The starting design is an antibody Fv directed at a DUF6894 family protein from Bradyrhizobium.

Target: MTRYYFDLRDGDIFIKDAEGLELLDIAEAQIEAAEFLCDMVKDISMREALLPGYPMSVEVRQADQIVLILGFTFPKRS

Starting design: VH: EVKLHQSGAELVNPGASVKISCKAPGYTSPVDKIEWVKQRPGHGLEWIGEILLYIGRANYNEKFKDKATFTADTSSNTAYMQLSSLTSDDSAVYYCAKHKGAYWGQGTTVTVSS VL: DIELTQSPSSMYASLGERVTITCKASQDISRRLNWFQQKPGKSPKTLIYHANYLMDGVPSRFSGSGSGQDYSLIISSLEFEDMGIYYCLQYSKKPFTFGGGTKLELK

Here is the predicted structure of the unmutated complex.
Amino acid sequence: MTRYYFDLRDGDIFIKDAEGLELLDIAEAQIEAAEFLCDMVKDISMREALLPGYPMSVEVRQADQIVLILGFTFPKRS
Amino acid sequence: EVKLHQSGAELVNPGASVKISCKAPGYTSPVDKIEWVKQRPGHGLEWIGEILLYIGRANYNEKFKDKATFTADTSSNTAYMQLSSLTSDDSAVYYCAKHKGAYWGQGTTVTVSS
Amino acid sequence: DIELTQSPSSMYASLGERVTITCKASQDISRRLNWFQQKPGKSPKTLIYHANYLMDGVPSRFSGSGSGQDYSLIISSLEFEDMGIYYCLQYSKKPFTFGGGTKLELK
Repeated sequence: MTRYYFDLRDGDIFIKDAEGLELLDIAEAQIEAAEFLCDMVKDISMREALLPGYPMSVEVRQADQIVLILGFTFPKRS
Repeated sequence: EVKLHQSGAELVNPGASVKISCKAPGYTSPVDKIEWVKQRPGHGLEWIGEILLYIGRANYNEKFKDKATFTADTSSNTAYMQLSSLTSDDSAVYYCAKHKGAYWGQGTTVTVSS
Repeated sequence: DIELTQSPSSMYASLGERVTITCKASQDISRRLNWFQQKPGKSPKTLIYHANYLMDGVPSRFSGSGSGQDYSLIISSLEFEDMGIYYCLQYSKKPFTFGGGTKLELK
């Protein structure tokens, strides 16, 4: 297993993952990041009232290198 | 060694509610989830669901969606499961787990008196 | 829900014997299967993650194999401390589901 770190950008908030997760490989890390983003999309109504269109991303690091970036944004409403 | 620490045993009356805690020291990743499992003699193990600690979003096994409610306190890295409207069928050992069952808490025995 | 069928439900084996426990899934679970041990009055301890990855601190006499629907846990040479109940768990599809368990007793 290898340790992967999941840095989160949530609009203006940035959370650096200091602990990480021990995972089998990059494919497992991709699944963890994708599941997280899916859960966040399901809860977007909790955040829509303030600033719809804020970006959300997960930056996955291994050995201080970025190995994967997943994210989404919502465009502003007309 | 990863240690999930659960609250102590509960003896409760039928119809009451109980709240079980699970503290997850050592893992504070924003993608961390806590899973909940029920174990009864003769009924095996059942996955109750999971909670994403960062936002407190729960995902329930349909079988338990009217029985269990998950909450989280991200400042203390603690997950909670509340069981409502208790009956004798709810008497069990309840475990929290992490990373798809890779790590397990010590269990919390709930006994519903008759 | 994905059903997991473990075999045997219980067994007796001698010290030093090779033990094989099987878990069959009702559909392809793509190696998303764990094996864990539970001793009486104790919490579960995961031995094998993702079909064949040996967890840290688990003796090398334990191994896992399989793909698709068919998975095995192998103890190459049984030791006294290996008594207990062994379970498989699938995490391919929610809800996660468990095998019925295999009780391993020494002769």

All structures and binding effects here are computed, not measured. Binder residues carry H: for the heavy chain or L: for the light chain, and target residues have no prefix. Numbering is sequential along each chain.

CDR-H1 and CDR-H2 cover a hydrophobic patch formed by F6, L8, I15, F36 and M40. Beside it, H:K33 and H:K100 form salt bridges along an acidic helix bearing E32, E35 and D39. Aromatic side chains of the light chain rest against M1, L24 and E28. This design is the first template, and a mutant replaces the template only if predicted to bind better.

## Mutant 1

H:G26 grazes E19, while H:S29 hydrogen-bonds to D17 and touches L21. H:Y54 lies against L8, I15, F36 and M40 and hydrogen-bonds to D10. How would binding shift with G to I at position H:26, S to R at H:29 and Y to T at H:54?

Result: It would likely weaken greatly. The complex cannot be modelled reliably, so the new contacts are unknown and no single mutation can be blamed.

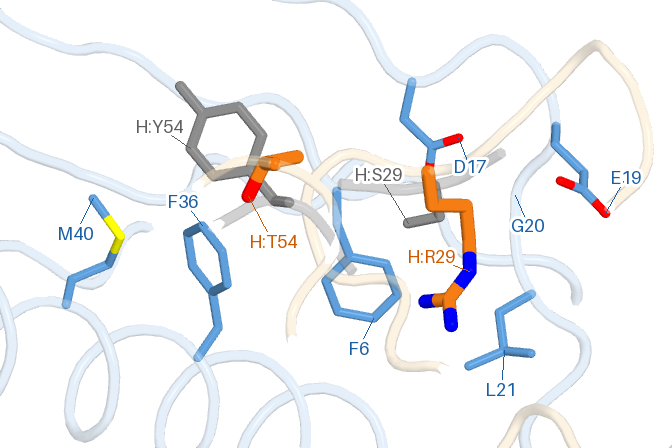
S to R at H:29 and Y to T at H:54 near D17, L21, F36 and M40, with old side chains gray, new ones orange and target residues blue. In every panel, a dashed line is a polar contact in that particular model; some don't hold up in repeat predictions, and the text doesn't count them.

## Mutant 2

Suppose Y to F at position H:54 removes the hydroxyl that bonds to D10, leaving the ring that covers the hydrophobic patch. Is this a poorer binder?

Result: No, it is predicted to be about as good. Phenylalanine keeps L8, I15 and F36 but loses D10 and M40, suggesting that the hydrogen bond is dispensable.

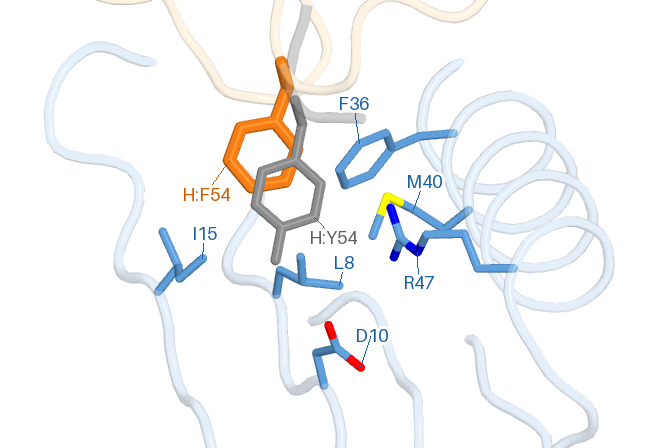
Y to F at H:54, with L8, D10, I15, F36 and M40.

## Mutant 3

H:V31 sits against F6 and F36. If we make V to Q at position H:31, do we lose affinity?

Result: No, predicted affinity is kept. Glutamine meets the same rings. Elsewhere, gains and losses may cancel: H:P30 reaches I15 and H:H99 reaches L21, but H:Y54 leaves F36, L:Y49 leaves E28, and H:E50 nears the like-charged E35.

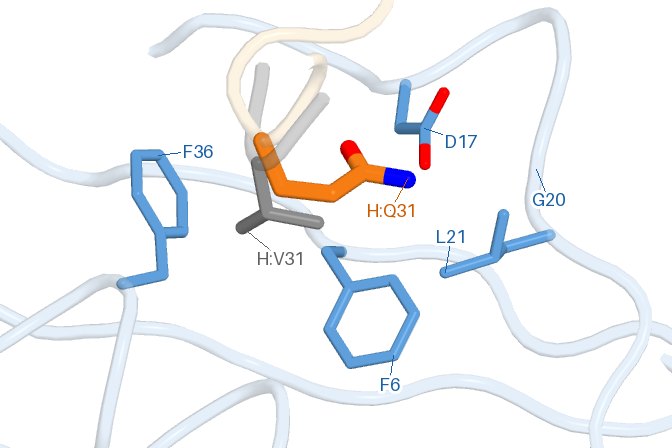
V to Q at H:31, with F6 and F36.

## Mutant 4

H:T28 only brushes E19. Does T to S at position H:28 help or hurt?

Result: Neither, by prediction. Serine brushes E19 too, so the lost methyl group probably contributes little.

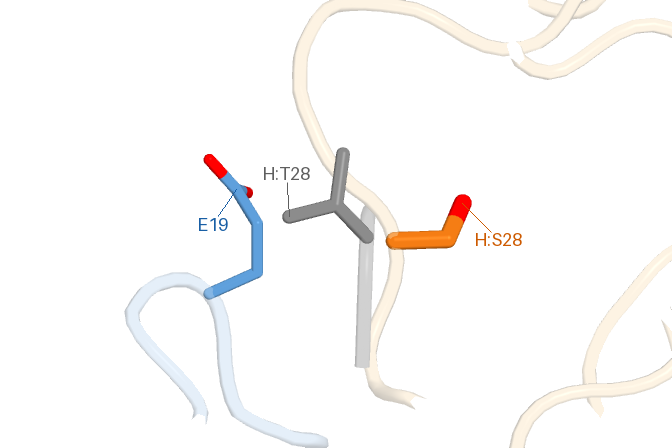
T to S at H:28, with E19.

## Mutant 5

H:P30 rests on L8 and D17. Would P to V at position H:30 strengthen the binder's grip?

Result: No, computed binding stays roughly where it was. Valine touches F6 and F36 instead, apparently an even trade. H:H99 also gains E28, while H:Y54 loses its bond to D10.

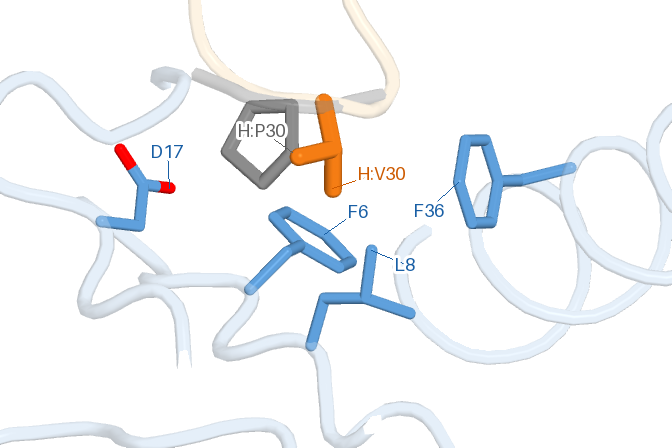
P to V at H:30, with F6, L8, D17 and F36.

## Mutant 6

H:Y27 makes glancing contact with E19. Would you estimate that Y to K at position H:27 improves, impairs or maintains binding?

Result: It likely maintains it. Lysine lies against E19 but forms no salt bridge, which may be why the opposite charge brings no clear benefit.

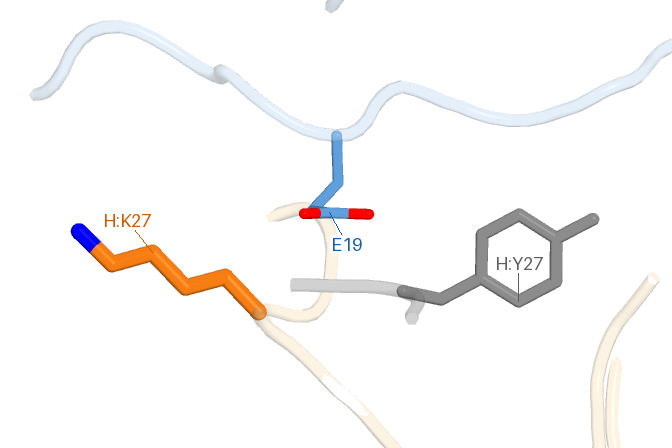
Y to K at H:27 beside E19, with the old binder overlaid on the new pose.

## Mutant 7

H:P30 touches L8 and D17, H:K33 forms salt bridges with E35 and D39, and L:N52 has no lasting contact. How would binding shift with P to I at position H:30, K to R at H:33 and N to D at L:52?

Result: It would probably strengthen, and this mutant becomes the template. H:I30 spans F6, L8 and F36. H:R33 keeps the D39 salt bridge and hydrogen-bonds to the E35 backbone, while L:D52 finds no steady partner. Nearby, H:Y27 settles against E19 and H:S29 against G20, though H:Y54 loses its D10 bond. Fuller hydrophobic packing or arginine's hydrogen bonding could explain the gain, but neither is tested alone.

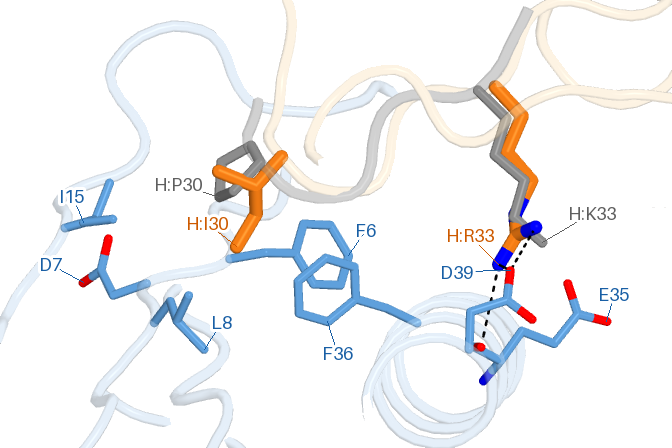
P to I at H:30 and K to R at H:33, with F6, L8, E35, F36 and D39.

## Mutant 8

L:Y53 leans on M1 and L24. Suppose we make Y to H at position L:53. Does the binder become poorer?

Result: No, it is expected to bind about as well. Histidine keeps these contacts, so a smaller aromatic ring seems sufficient.

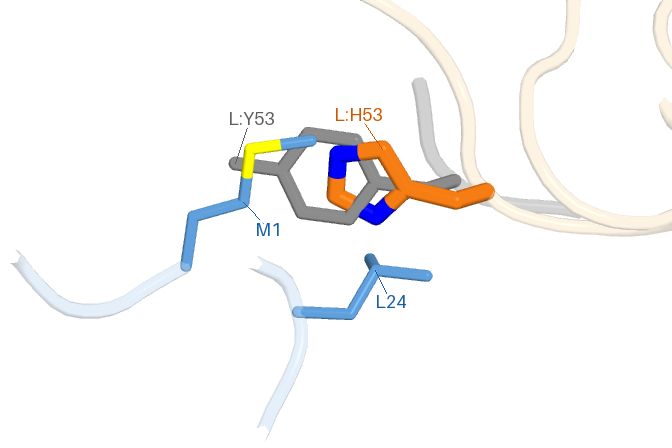
Y to H at L:53, with M1 and L24.

## Mutant 9

H:R57 lies along D39 and K42. If we make R to L at position H:57, do we lose affinity?

Result: No, modelled affinity holds. Leucine keeps D39 and exchanges K42 for D43, which suggests that a positive charge is unnecessary here.

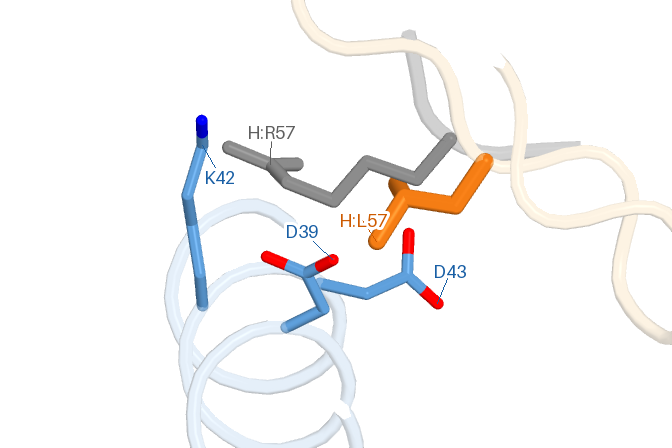
R to L at H:57, with D39, K42 and D43.

## Mutant 10

H:L52 nestles against F36 and D39. Does L to I at position H:52 help or hurt?

Result: It hurts predicted binding. Isoleucine touches the same residues, while H:I55 loses D43 and H:S29 gains L21. These contacts do not clearly explain the drop, though branching closer to the backbone may disturb the loop's fit.

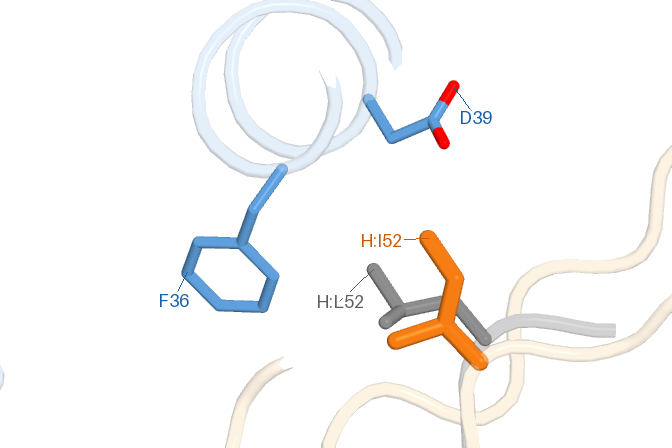
L to I at H:52, with F36 and D39.

## Mutant 11

The template still has H:R57 against D39 and K42. Would R to F at position H:57 strengthen its grip?

Result: Yes, computed binding strengthens, and this mutant becomes the template. The ring covers D39, K42, D43 and M46, although H:L52 loses D39 and the acidic H:E50 now sits near that aspartate. Charged residues have nonpolar carbons too, and a broad ring plausibly covers these and the methionine better than arginine or leucine does.

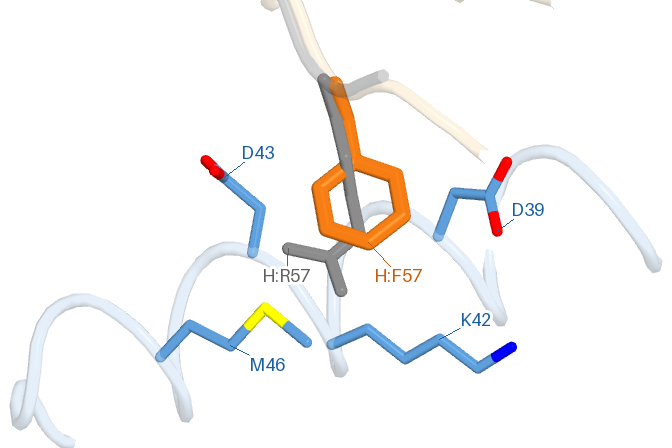
R to F at H:57, with D39, K42, D43 and M46.

## Mutant 12

H:F57 now covers D39, K42, D43 and M46. Do you expect F to S at position H:57 to improve, impair or maintain binding?

Result: It likely impairs it. Serine just reaches D39, and a new hydrogen bond from H:N59 to K42 apparently cannot make up for the lost packing.

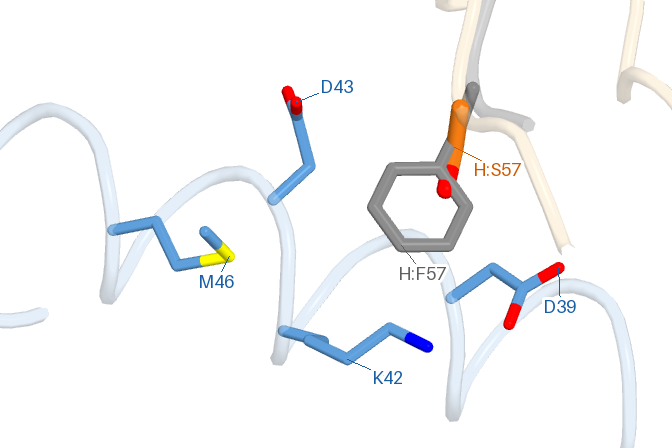
F to S at H:57, with D39, K42, D43 and M46.

## Mutant 13

L:Y91 skims E28. How would binding shift with Y to F at position L:91?

Result: It would probably not shift. Phenylalanine makes the same faint contact, so the hydroxyl appears unimportant.

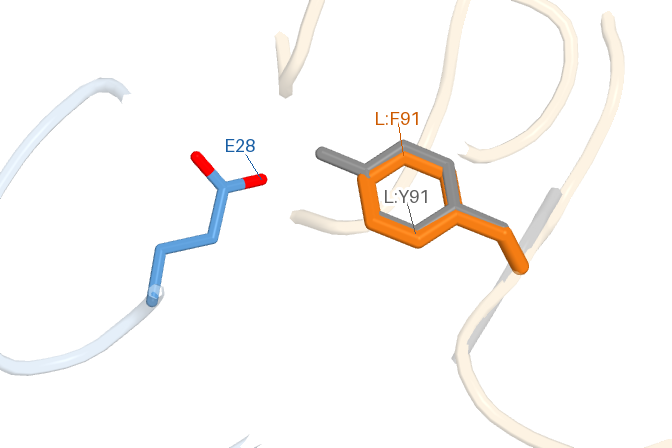
Y to F at L:91, with E28.

## Mutant 14

H:R33 bonds to D39 and the E35 backbone, and L:R32 grazes I31. L:Y53 rests on M1 and L24 and hydrogen-bonds to the M1 backbone. Suppose we make R to L at position H:33, R to H at L:32 and Y to R at L:53. Is this a poorer binder?

Result: Yes, it is predicted to be far poorer. H:L33 merely brushes E32 and E35, L:H32 grazes E28 and I31, and L:R53 keeps only L24. D39 loses its salt bridge and a hydrogen bond from H:N59, though it no longer crowds H:E50. Losing hold of both the acidic helix and M1 is a plausible cause, but the mutations' shares cannot be separated.

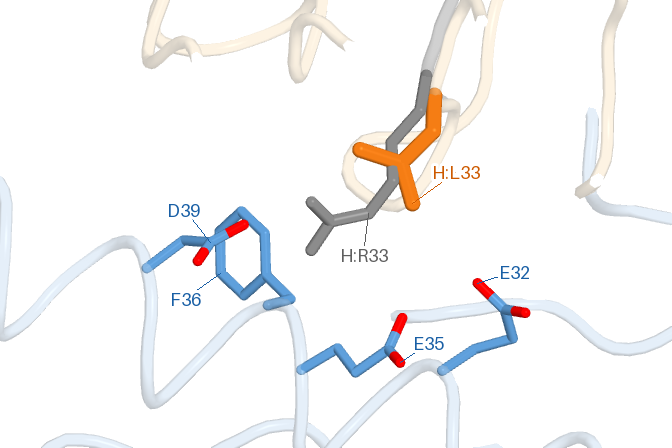
R to L at H:33, with E32, E35, F36 and D39.

## Mutant 15

H:S29 hydrogen-bonds to D17, and H:F57 covers D39, K42, D43 and M46. The framework residue L:Y49 touches M1, L24 and E28, hydrogen-bonding to the last. If we make S to H at position H:29, F to Q at H:57 and Y to G at L:49, do we lose affinity?

Result: Yes, predicted affinity falls sharply. H:H29 touches D17 and E19 without the hydrogen bond, H:Q57 keeps only D39 and K42, and L:G49 makes no lasting contact. L:Y53 also loses its bond to M1. Together these losses seem to outweigh a new salt bridge from L:R32 to E28 and new packing of H:L52 on D39 and H:H99 on L21.

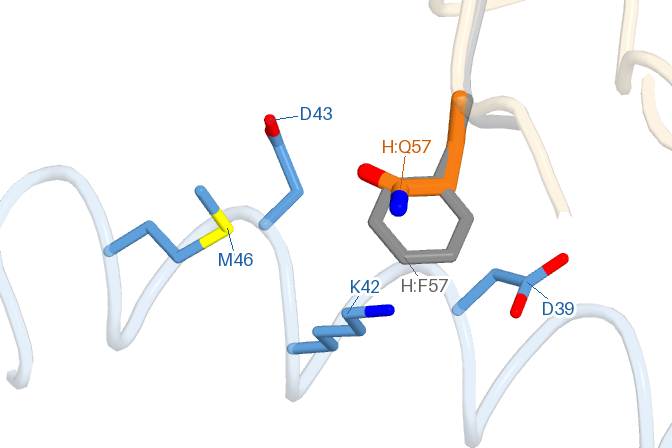
F to Q at H:57, with D39, K42, D43 and M46.

## Mutant 16

L:Y53 lies against M1 and L24 and bonds to the M1 backbone. Does Y to D at position L:53 help or hurt?

Result: It is predicted to hurt. Aspartate retains only L24. Since histidine keeps M1 and is tolerated in an earlier template, the likely cost is lost packing on M1, perhaps with a penalty for placing charge beside nonpolar residues.

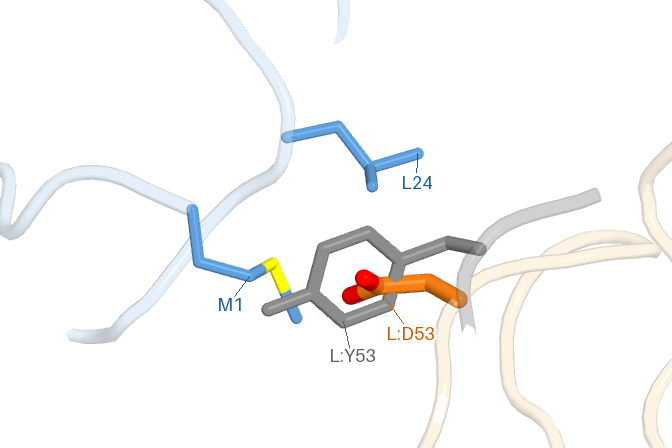
Y to D at L:53, with M1 and L24.

## What this target wants

The best design is mutant 11, predicted to bind far better than the start, with a confidently modelled interface. It carries P to I at H:30, K to R at H:33, R to F at H:57 and N to D at L:52.

Final design: VH: EVKLHQSGAELVNPGASVKISCKAPGYTSIVDRIEWVKQRPGHGLEWIGEILLYIGFANYNEKFKDKATFTADTSSNTAYMQLSSLTSDDSAVYYCAKHKGAYWGQGTTVTVSS VL: DIELTQSPSSMYASLGERVTITCKASQDISRRLNWFQQKPGKSPKTLIYHADYLMDGVPSRFSGSGSGQDYSLIISSLEFEDMGIYYCLQYSKKPFTFGGGTKLELK

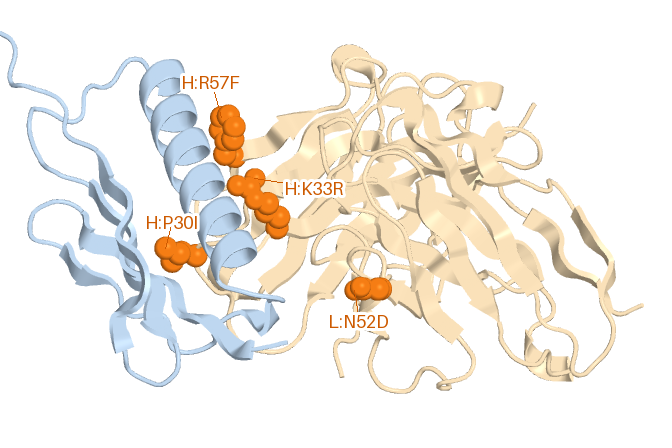
The final complex, with the target pale blue, the binder pale orange and side chains that differ from the start as orange spheres.

The predictions favor nonpolar cover over F6, L8, I15, F36 and M40, supplied by H:I30, H:V31, H:L52, H:Y54 and H:I55. Glutamine is tolerated at H:31 and phenylalanine at H:54. The clearest single gain is a broad aromatic ring at H:57 that reaches M46. The favored design also meets E32, E35 and D39 with the positive charges of H:R33 and H:K100, bonds to D17 through H:S29, and sets rings at L:49 and L:53 against M1 and L24.

The predictions argue against isoleucine at H:52, serine at H:57 and aspartate at L:53. Combinations that strip out the ring at H:54, the charge at H:33 or the ring at L:49 fare worst, although individual blame is uncertain. The mutations tried at the peripheral positions H:27, H:28 and L:91 make little predicted difference.